Editing an antibody Fv against a FAS1 domain protein

The target is a FAS1 domain-containing protein from Actinomycetes.

Target sequence: MPTGPGSVSGMAKDPVYVAASNNPRLTTLTQALSGRMNPDVNLVDTVNKGQFTLFAPTDQAFAKLDPATMDRFKTDGAFLNSLLTYHLVNGQLTPAQVDGVHQTLDANTTLTVTGTADSLKVNEAAVTCGGISTANAQLYMIDTVLMPPPGP

Starting Fv, numbered sequentially along each chain: VH: QVQLQQSGAEVKKPGESLKISCKGSGYTSTYYYIGWVRQMPGKGLEWMGIIYPYDSRTRYSPSFQGQVTISADKSISTAYMQWSSLKASDTAMYYCARELHFVLGISSKSSSDSKAIWGQGTMVTVSS VL: DIQMTQSPSTLSASVGDRVTITCRASQSINFFLAWYQQKPGKAPKLLIYQADSLESGVPSRFSGSESGTEFTLTISSLQPDDFATYYCQQALLGPITFGQGTKLEIK

Computed backbone of the complex, before any changes:
Amino acid sequence: MPTGPGSVSGMAKDPVYVAASNNPRLTTLTQALSGRMNPDVNLVDTVNKGQFTLFAPTDQAFAKLDPATMDRFKTDGAFLNSLLTYHLVNGQLTPAQVDGVHQTLDANTTLTVTGTADSLKVNEAAVTCGGISTANAQLYMIDTVLMPPPGP
Amino acid sequence: QVQLQQSGAEVKKPGESLKISCKGSGYTSTYYYIGWVRQMPGKGLEWMGIIYPYDSRTRYSPSFQGQVTISADKSISTAYMQWSSLKASDTAMYYCARELHFVLGISSKSSSDSKAIWGQGTMVTVSS
Amino acid sequence: DIQMTQSPSTLSASVGDRVTITCRASQSINFFLAWYQQKPGKAPKLLIYQADSLESGVPSRFSGSESGTEFTLTISSLQPDDFATYYCQQALLGPITFGQGTKLEIK
């Protein structure tokens, strides 16, 4: 995004949901966060209030999911909520800080960030654009939706 | 009205097995976490673990991993806690709670559901 | 593990008093803190979630606030029904942890 509110410089002034909502490659994610995909799941106030790192799947990342999984988001609010909170980590982690194992906001789950600052992976998902600063969060665009691990 | 009804008080001897229950009513969804909390006599609250009844995903506090088994039967909206061999130190009140971790602001229903619903507790007494 | 340290352990007060109970987290928990009230023989009752949000049906004399890792529950004018034990809880980082409790007693 070279210019406008969805650009890197435009996003730095906004809370993370607002920044994501202005990015034309994050439309599915913003529908999921805002109750438009499932009215039982609305995280906008939560993600804007705190200090977070958001791993943001692109619309292309969501397009890789089976239609059955997308349908499940619409009917299973706890599943969608678990998935969305799995993409959130406490604190603003810059590319120099984001490496390693982190607990997510999905209870008792972790994700692992590997690679160098210009070639990061979150679990198996590649970061396509990231270390984007917003008013309250670091945003990393990823090419694959992160799936919460199954229980024991 | 959403409610969690726990099974009745138990008096057991060391070495005996026990399974207690937590039955939900007043909601049709299986898409809520059920957490378990222990309170030893005169002591505070201790989180034991959670289960997602829809697919039985279960996570334990490290202090309780291997000490109890948490399970669920979503067809009857019921979660369980089970001991294979009780100890005197298991004497406590045991609570179940729906969405105990909801303090993250996660909302599965807007205004009509409470964000955390507690059962009435099951007193378990283990004495020789 | 995140430790939640409550103070005081016991508080004596009279009806009409303004009381405060403090809970300190051993590390940052953002705003993910809840306050519970528990009466003898009863399950805990949620009062405050997300540090400062009042649960439905809870009287407005209860309020919560935060400053860094320190969280405060305030009862602006103590009523007879408020004599109970109060617990804070964090749920940001596993395992979920509770403070050790504050017993609020009649003076």

All structures and effects described here come from computational prediction, and none was confirmed by experiment.

The first variant, heavy Y31→R, was predicted to be neutral. The tyrosine, in CDR-H1, lay against D76 in a target loop, and the arginine did the same. A positive charge beside an aspartate looks attractive, but no salt bridge formed, and one long side chain seemed to serve about as well as another. The starting design remained the incumbent.

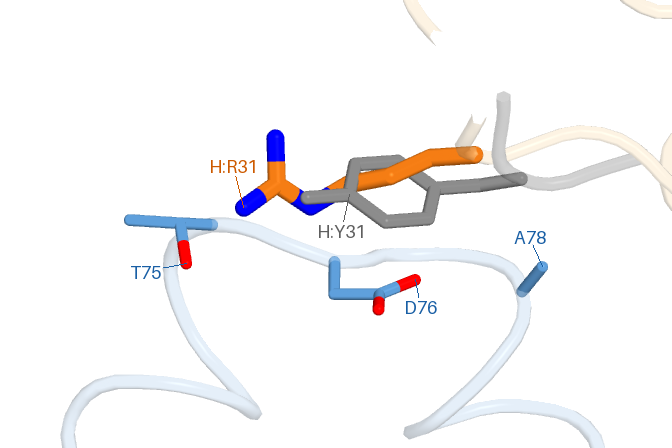
Heavy Y31→R near target T75, D76 and A78, with the old side chain in gray, the new one in orange and target residues in blue. In every panel, a dashed line is a polar contact in that particular model; the text counts only contacts that most of the models share.

Light L93→I also left predicted affinity about where it was. Leucine and isoleucine both rested on Q103, in a target strand. The two are equal in size and differ in where they branch, a distinction this CDR-L3 contact apparently did not register. The edit was not kept.

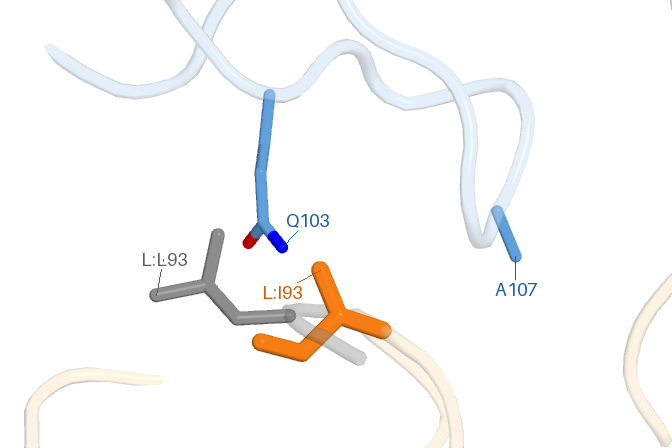
Light L93→I beside target Q103 and A107.

Heavy Y31→I/light G94→L came out ahead in the prediction. At heavy 31, the isoleucine left target D76 and settled against D40, G77 and A78. The last two are small helix residues, which a compact hydrophobic side chain can approach closely. In CDR-L3, the glycine had only grazed target Q103 and N108, whereas the leucine made a proper contact with N108.

The whole Fv shifted as well. Heavy Y54 reached target A78, light F31 reached F52, and light Q50 formed a backbone hydrogen bond with K49. In exchange, heavy Y52 lost its hydrogen bond to target D76, light F32 left T46, and light L92 left L105. With so much rearranged, neither edit could take the credit alone. Both were carried into the new incumbent.

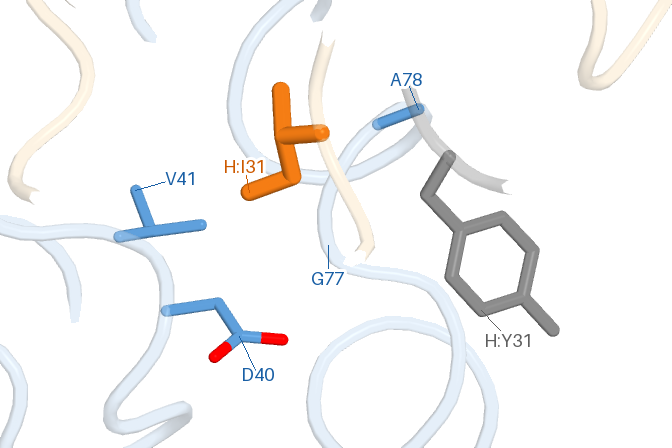
Heavy Y31→I near target D40, V41, G77 and A78, with the old binder superimposed on the new pose.

With heavy R57→T/light D52→Y, predicted affinity fell sharply. In the incumbent, heavy R57 in CDR-H2 formed a salt bridge with target D106 and touched G151, while light D52 in CDR-L2 paired with K49 on a target helix. The short threonine touched only P152, and the tyrosine found no lasting partner. The recently gained contacts of heavy Y54 with target A78 and light Q50 with K49 also disappeared, though heavy S107 picked up a backbone hydrogen bond with target D40. Removing charge pairs on both chains was the likely cost, but its division between the edits was unknown. The variant was dropped.

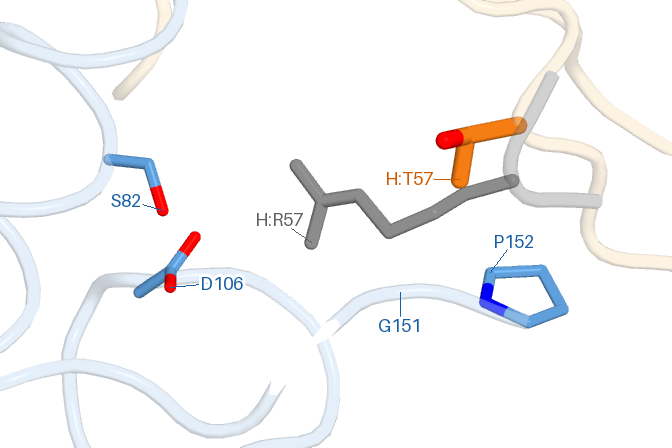
Heavy R57→T among target S82, D106, G151 and P152.

Light N30→Y/light F31→Y was predicted to be strongly deleterious. These CDR-L1 neighbors had gripped the target where a helix gives way to a loop and strand. Light N30 lay against target G50 and F52 and hydrogen bonded to the Q51 backbone and to N90. Light F31 covered target T46, K49, G50 and F52. With the tyrosines in place, the complex could not be modelled reliably, so there were no new contacts to interpret. A large ring replacing a small amide, or a hydroxyl added to a snug phenyl ring, could each have crowded the site. Neither edit was kept.

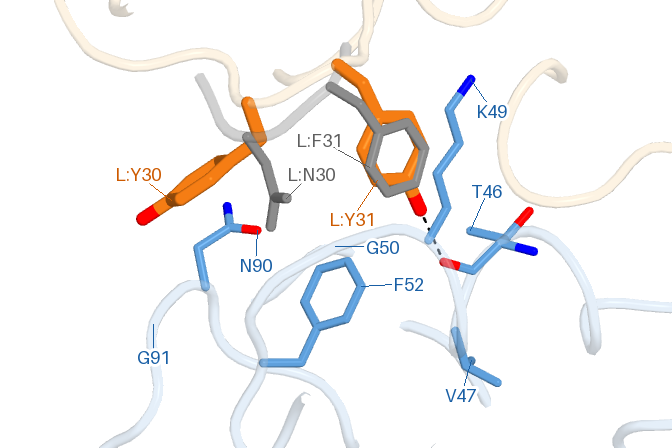
Light N30→Y and light F31→Y with target T46, V47, K49, G50, F52, N90 and G91.

Heavy V103→L made no appreciable difference to the prediction. The valine, in CDR-H3, only brushed target L105, and the longer leucine held no consistent contact at all. Elsewhere, light N30 gained a contact with target Q51. Heavy 103 seemed too peripheral for an extra carbon to matter, and the incumbent stood.

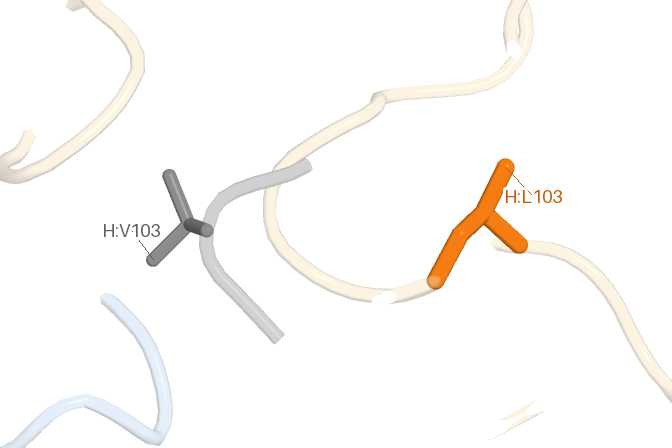
Heavy V103→L, with the old binder superimposed on the new pose and no target residue near enough to draw.

Heavy Y52→R was predicted to be beneficial. This CDR-H2 tyrosine had been without a stable partner since the Fv shifted. The arginine formed a salt bridge with D106 in a target loop, putting an idle position to use. Nearby, heavy R57 let go of target G151 and hydrogen bonded to the backbone of P149. In CDR-H3, heavy L104 gained target L43, while heavy I106 lost N81. The contrast with arginine at heavy 31 suggests that being near an acid is not enough, and that the charged tip must be placed to pair with it. This variant became the incumbent.

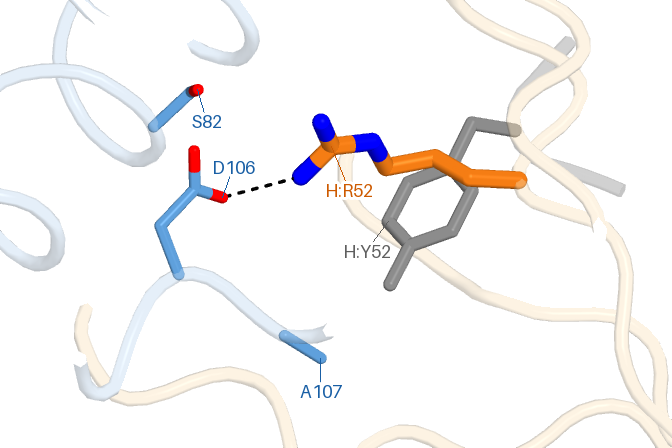
Heavy Y52→R near target S82, D106 and A107.

Next door, heavy P53→L came out behind in the prediction. Neither proline nor leucine made steady contact with the target, so the effect was probably indirect. Heavy I31 lost its contacts with the target helix at G77, A78 and N81. Heavy Y32 gained target A78, heavy R52 a hydrogen bond to S82, and heavy R57 a contact with G151, but these evidently did not compensate. Proline restricts the backbone, and here it may have held CDR-H2 in a shape that let CDR-H1 sit well. The proline stayed.

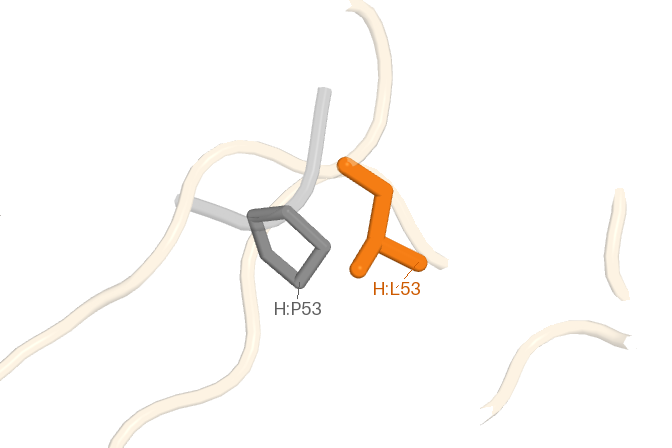
Heavy P53→L, with no target residue close enough to be shown.

Predicted affinity fell with heavy Y33→L. The CDR-H1 tyrosine had leaned on A107 in a target loop, and the shorter leucine no longer engaged the target. Heavy I31 also lost target G77, and heavy L104 lost L43 and T85. The ring may have both supplied reach and propped up the surrounding binder loops. The edit was discarded.

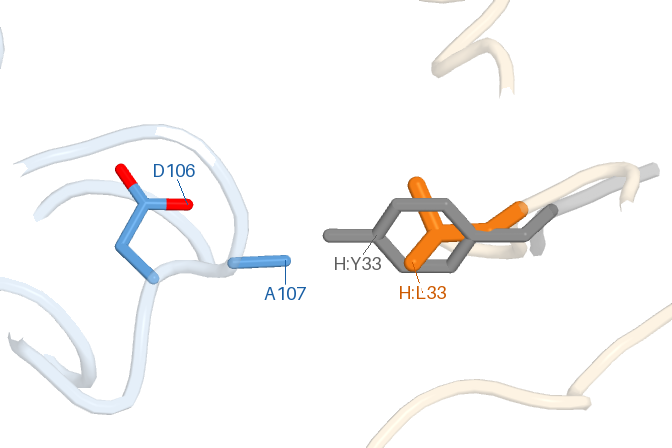
Heavy Y33→L beside target D106 and A107.

Heavy Y33→F/light F32→Y came out far behind in the prediction. The edits merely removed a hydroxyl from one ring and added one to another, and both rings kept their partners, target A107 for heavy 33 and target F52 for light 32. Yet the Fv shifted, heavy L104 lost target L43, and light L93 lost Q103. These changes did not readily explain so large a drop, and either edit could have been responsible. The incumbent was retained.

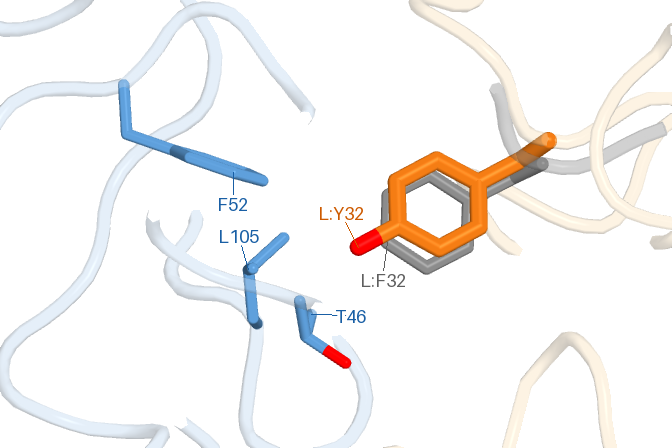
Light F32→Y among target T46, F52 and L105.

For light P95→T, predicted affinity rose. Neither residue at this CDR-L3 position held a contact with the target, and the differences appeared elsewhere. Heavy R57 came to rest on target A107, heavy T58 formed a backbone hydrogen bond with N108, and light N30 gained Q51, while light L94 left N108. Releasing the proline's backbone constraint may have let the two chains settle differently against the target, although the contacts did not establish a mechanism. The threonine joined the incumbent.

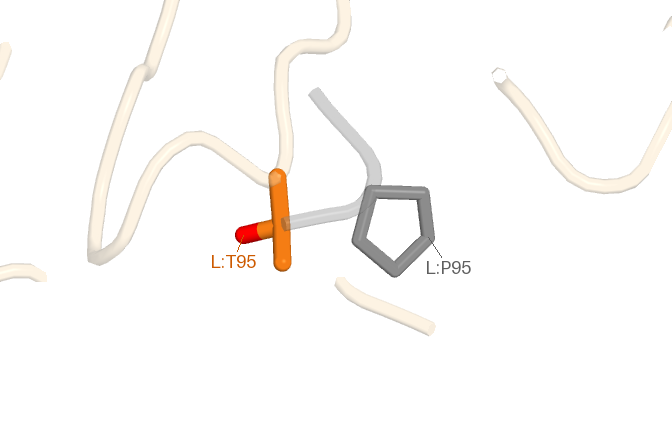
Light P95→T, with no target residue within drawing range.

Heavy R52→Q/light N30→G brought a steep fall in predicted affinity. The uncharged glutamine gave up the salt bridge with target D106 and only skimmed A78. The glycine, having no side chain, lost the asparagine's contact with target G50 and Q51 and its hydrogen bonds to the Q51 backbone and N90. Heavy R57 took over the pairing with target D106, but abandoned A107 and the backbones of P149 and P150. This suggests a benefit of having arginine at both heavy 52 and 57, since one can satisfy the acid while the other holds the target's tail. The share of the loss due to each edit remained unknown, and both were rejected.

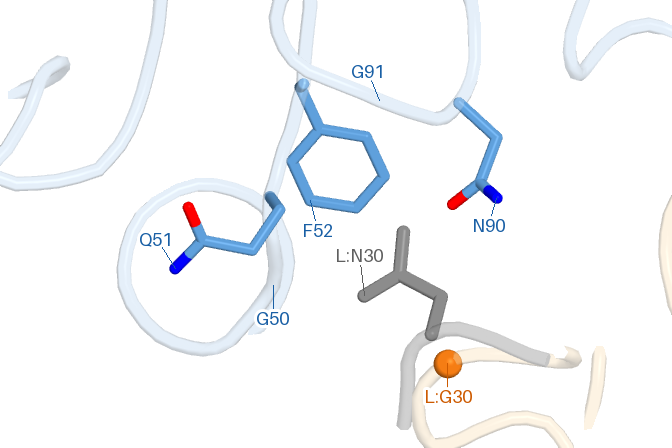
Light N30→G near target G50, Q51, F52, N90 and G91.

On its own, heavy R57→D was predicted to be highly deleterious. The arginine had stretched across target A107 and P152 and hydrogen bonded to the backbones of P149 and P150, near the C-terminus. The aspartate instead touched and hydrogen bonded to target N108. Proline has no backbone NH but does offer a carbonyl, which suits a long hydrogen bond donor such as arginine. Aspartate lacks both the reach and the donors, and it brings negative charge into the neighborhood of target D106. The arginine was kept.

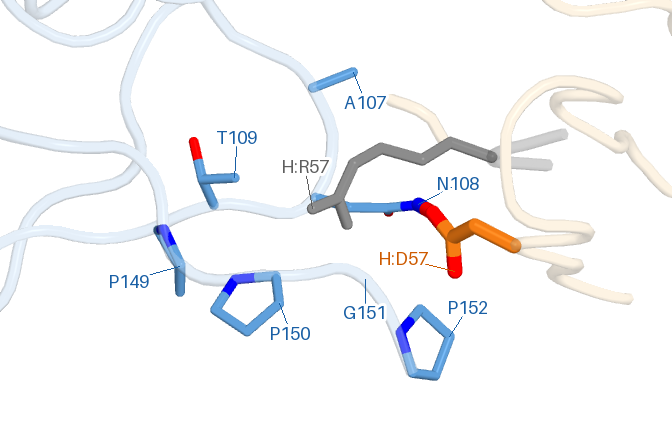
Heavy R57→D with target A107, N108, T109, P149, P150, G151 and P152.

Heavy R57→Y/light N30→R ended well behind the incumbent in the prediction, by a large margin. The Fv adopted a different pose altogether. The tyrosine lay on target P67, while the new arginine touched P39 and hydrogen bonded to the backbone of K74. The hydrogen bonds that heavy R57 had made to the target's tail and light N30 to Q51 and N90 were gone. The new contacts were probably a consequence of losing those anchors and said little about fit at the original site. Neither edit was carried forward.

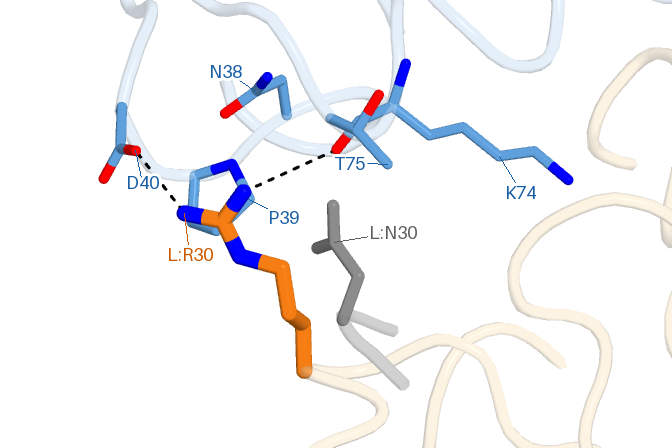
Light N30→R near target N38, P39, D40, K74 and T75, with the old binder superimposed on the new pose.

Heavy R57→Y/light F32→L also lowered predicted affinity greatly. The tyrosine preserved the contact with target A107, but not the one with P152 or the hydrogen bonds to P149 and P150. In CDR-L1, the phenylalanine had rested against target L105, and the smaller leucine made no lasting contact. Heavy T58 lost its bond to target N108, heavy S107 its contact with D40, and light S53 its hydrogen bond to K49. The result fitted a need for arginine at heavy 57, though the missing ring at light 32 may also have contributed. The incumbent stayed in place.

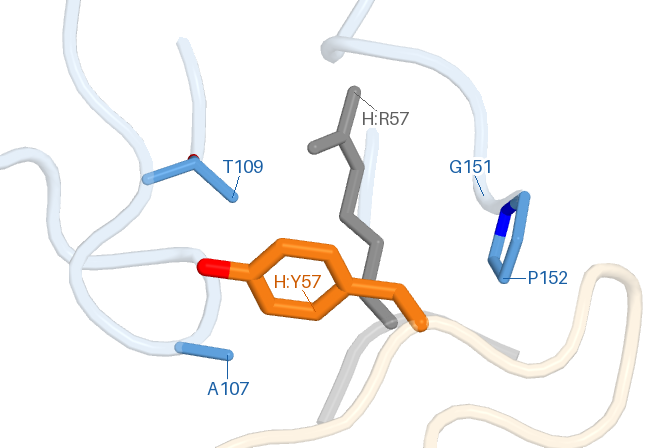
Heavy R57→Y near target A107, T109, G151 and P152, with the old binder superimposed on the new pose.

The best design overall carried heavy Y31→I/heavy Y52→R/light G94→L/light P95→T. It came out far ahead of the starting Fv in the prediction, and its interface was modelled with confidence.

Final sequence: VH: QVQLQQSGAEVKKPGESLKISCKGSGYTSTIYYIGWVRQMPGKGLEWMGIIRPYDSRTRYSPSFQGQVTISADKSISTAYMQWSSLKASDTAMYYCARELHFVLGISSKSSSDSKAIWGQGTMVTVSS VL: DIQMTQSPSTLSASVGDRVTITCRASQSINFFLAWYQQKPGKAPKLLIYQADSLESGVPSRFSGSESGTEFTLTISSLQPDDFATYYCQQALLLTITFGQGTKLEIK

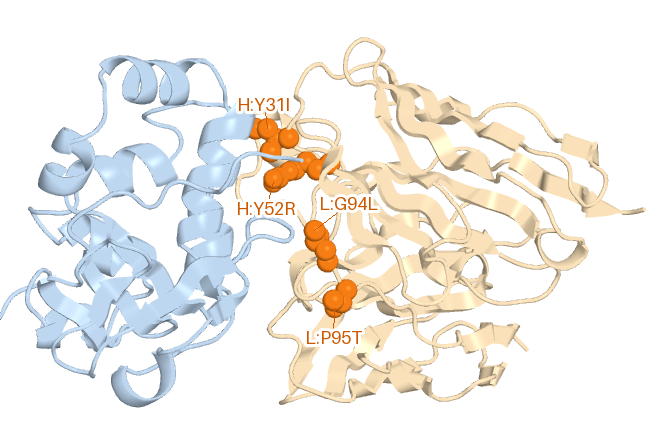
The whole final complex, with the target in pale blue, the binder in pale orange and side chains that differ from the start as orange spheres.

Against this target, the predictions favor long, positively charged hydrogen bond donors in CDR-H2. Heavy R52 pairs with target D106, and heavy R57 holds the backbones of P149 and P150, each supported by a single-edit comparison. Heavy T58 and R59 add hydrogen bonds to target N108. On the light chain, the favored arrangement has a small amide at light 30 bonding to target Q51 and N90, phenylalanine at light 31 over T46 to F52, phenylalanine at light 32 against L105, and an acid at light 52 facing K49. These light chain preferences are less certain, because those positions were only changed in pairs of edits.

Hydrophobic contacts fill out the modelled interface, with heavy I31 on the target helix at G77, A78 and N81, heavy L104 against T46, T85 and L105, and light L94 on A107. The isoleucine and light L94 were favored only as a pair. Light 93 and heavy 103 tolerated similar aliphatic side chains without gain. The predictions argue against replacing heavy R57 with anything short, acidic or aromatic, shrinking heavy Y33 to leucine, or disturbing light 30 to 32. Prolines away from the target need individual judgment, since the predictions favored keeping heavy P53 but exchanging light P95 for threonine.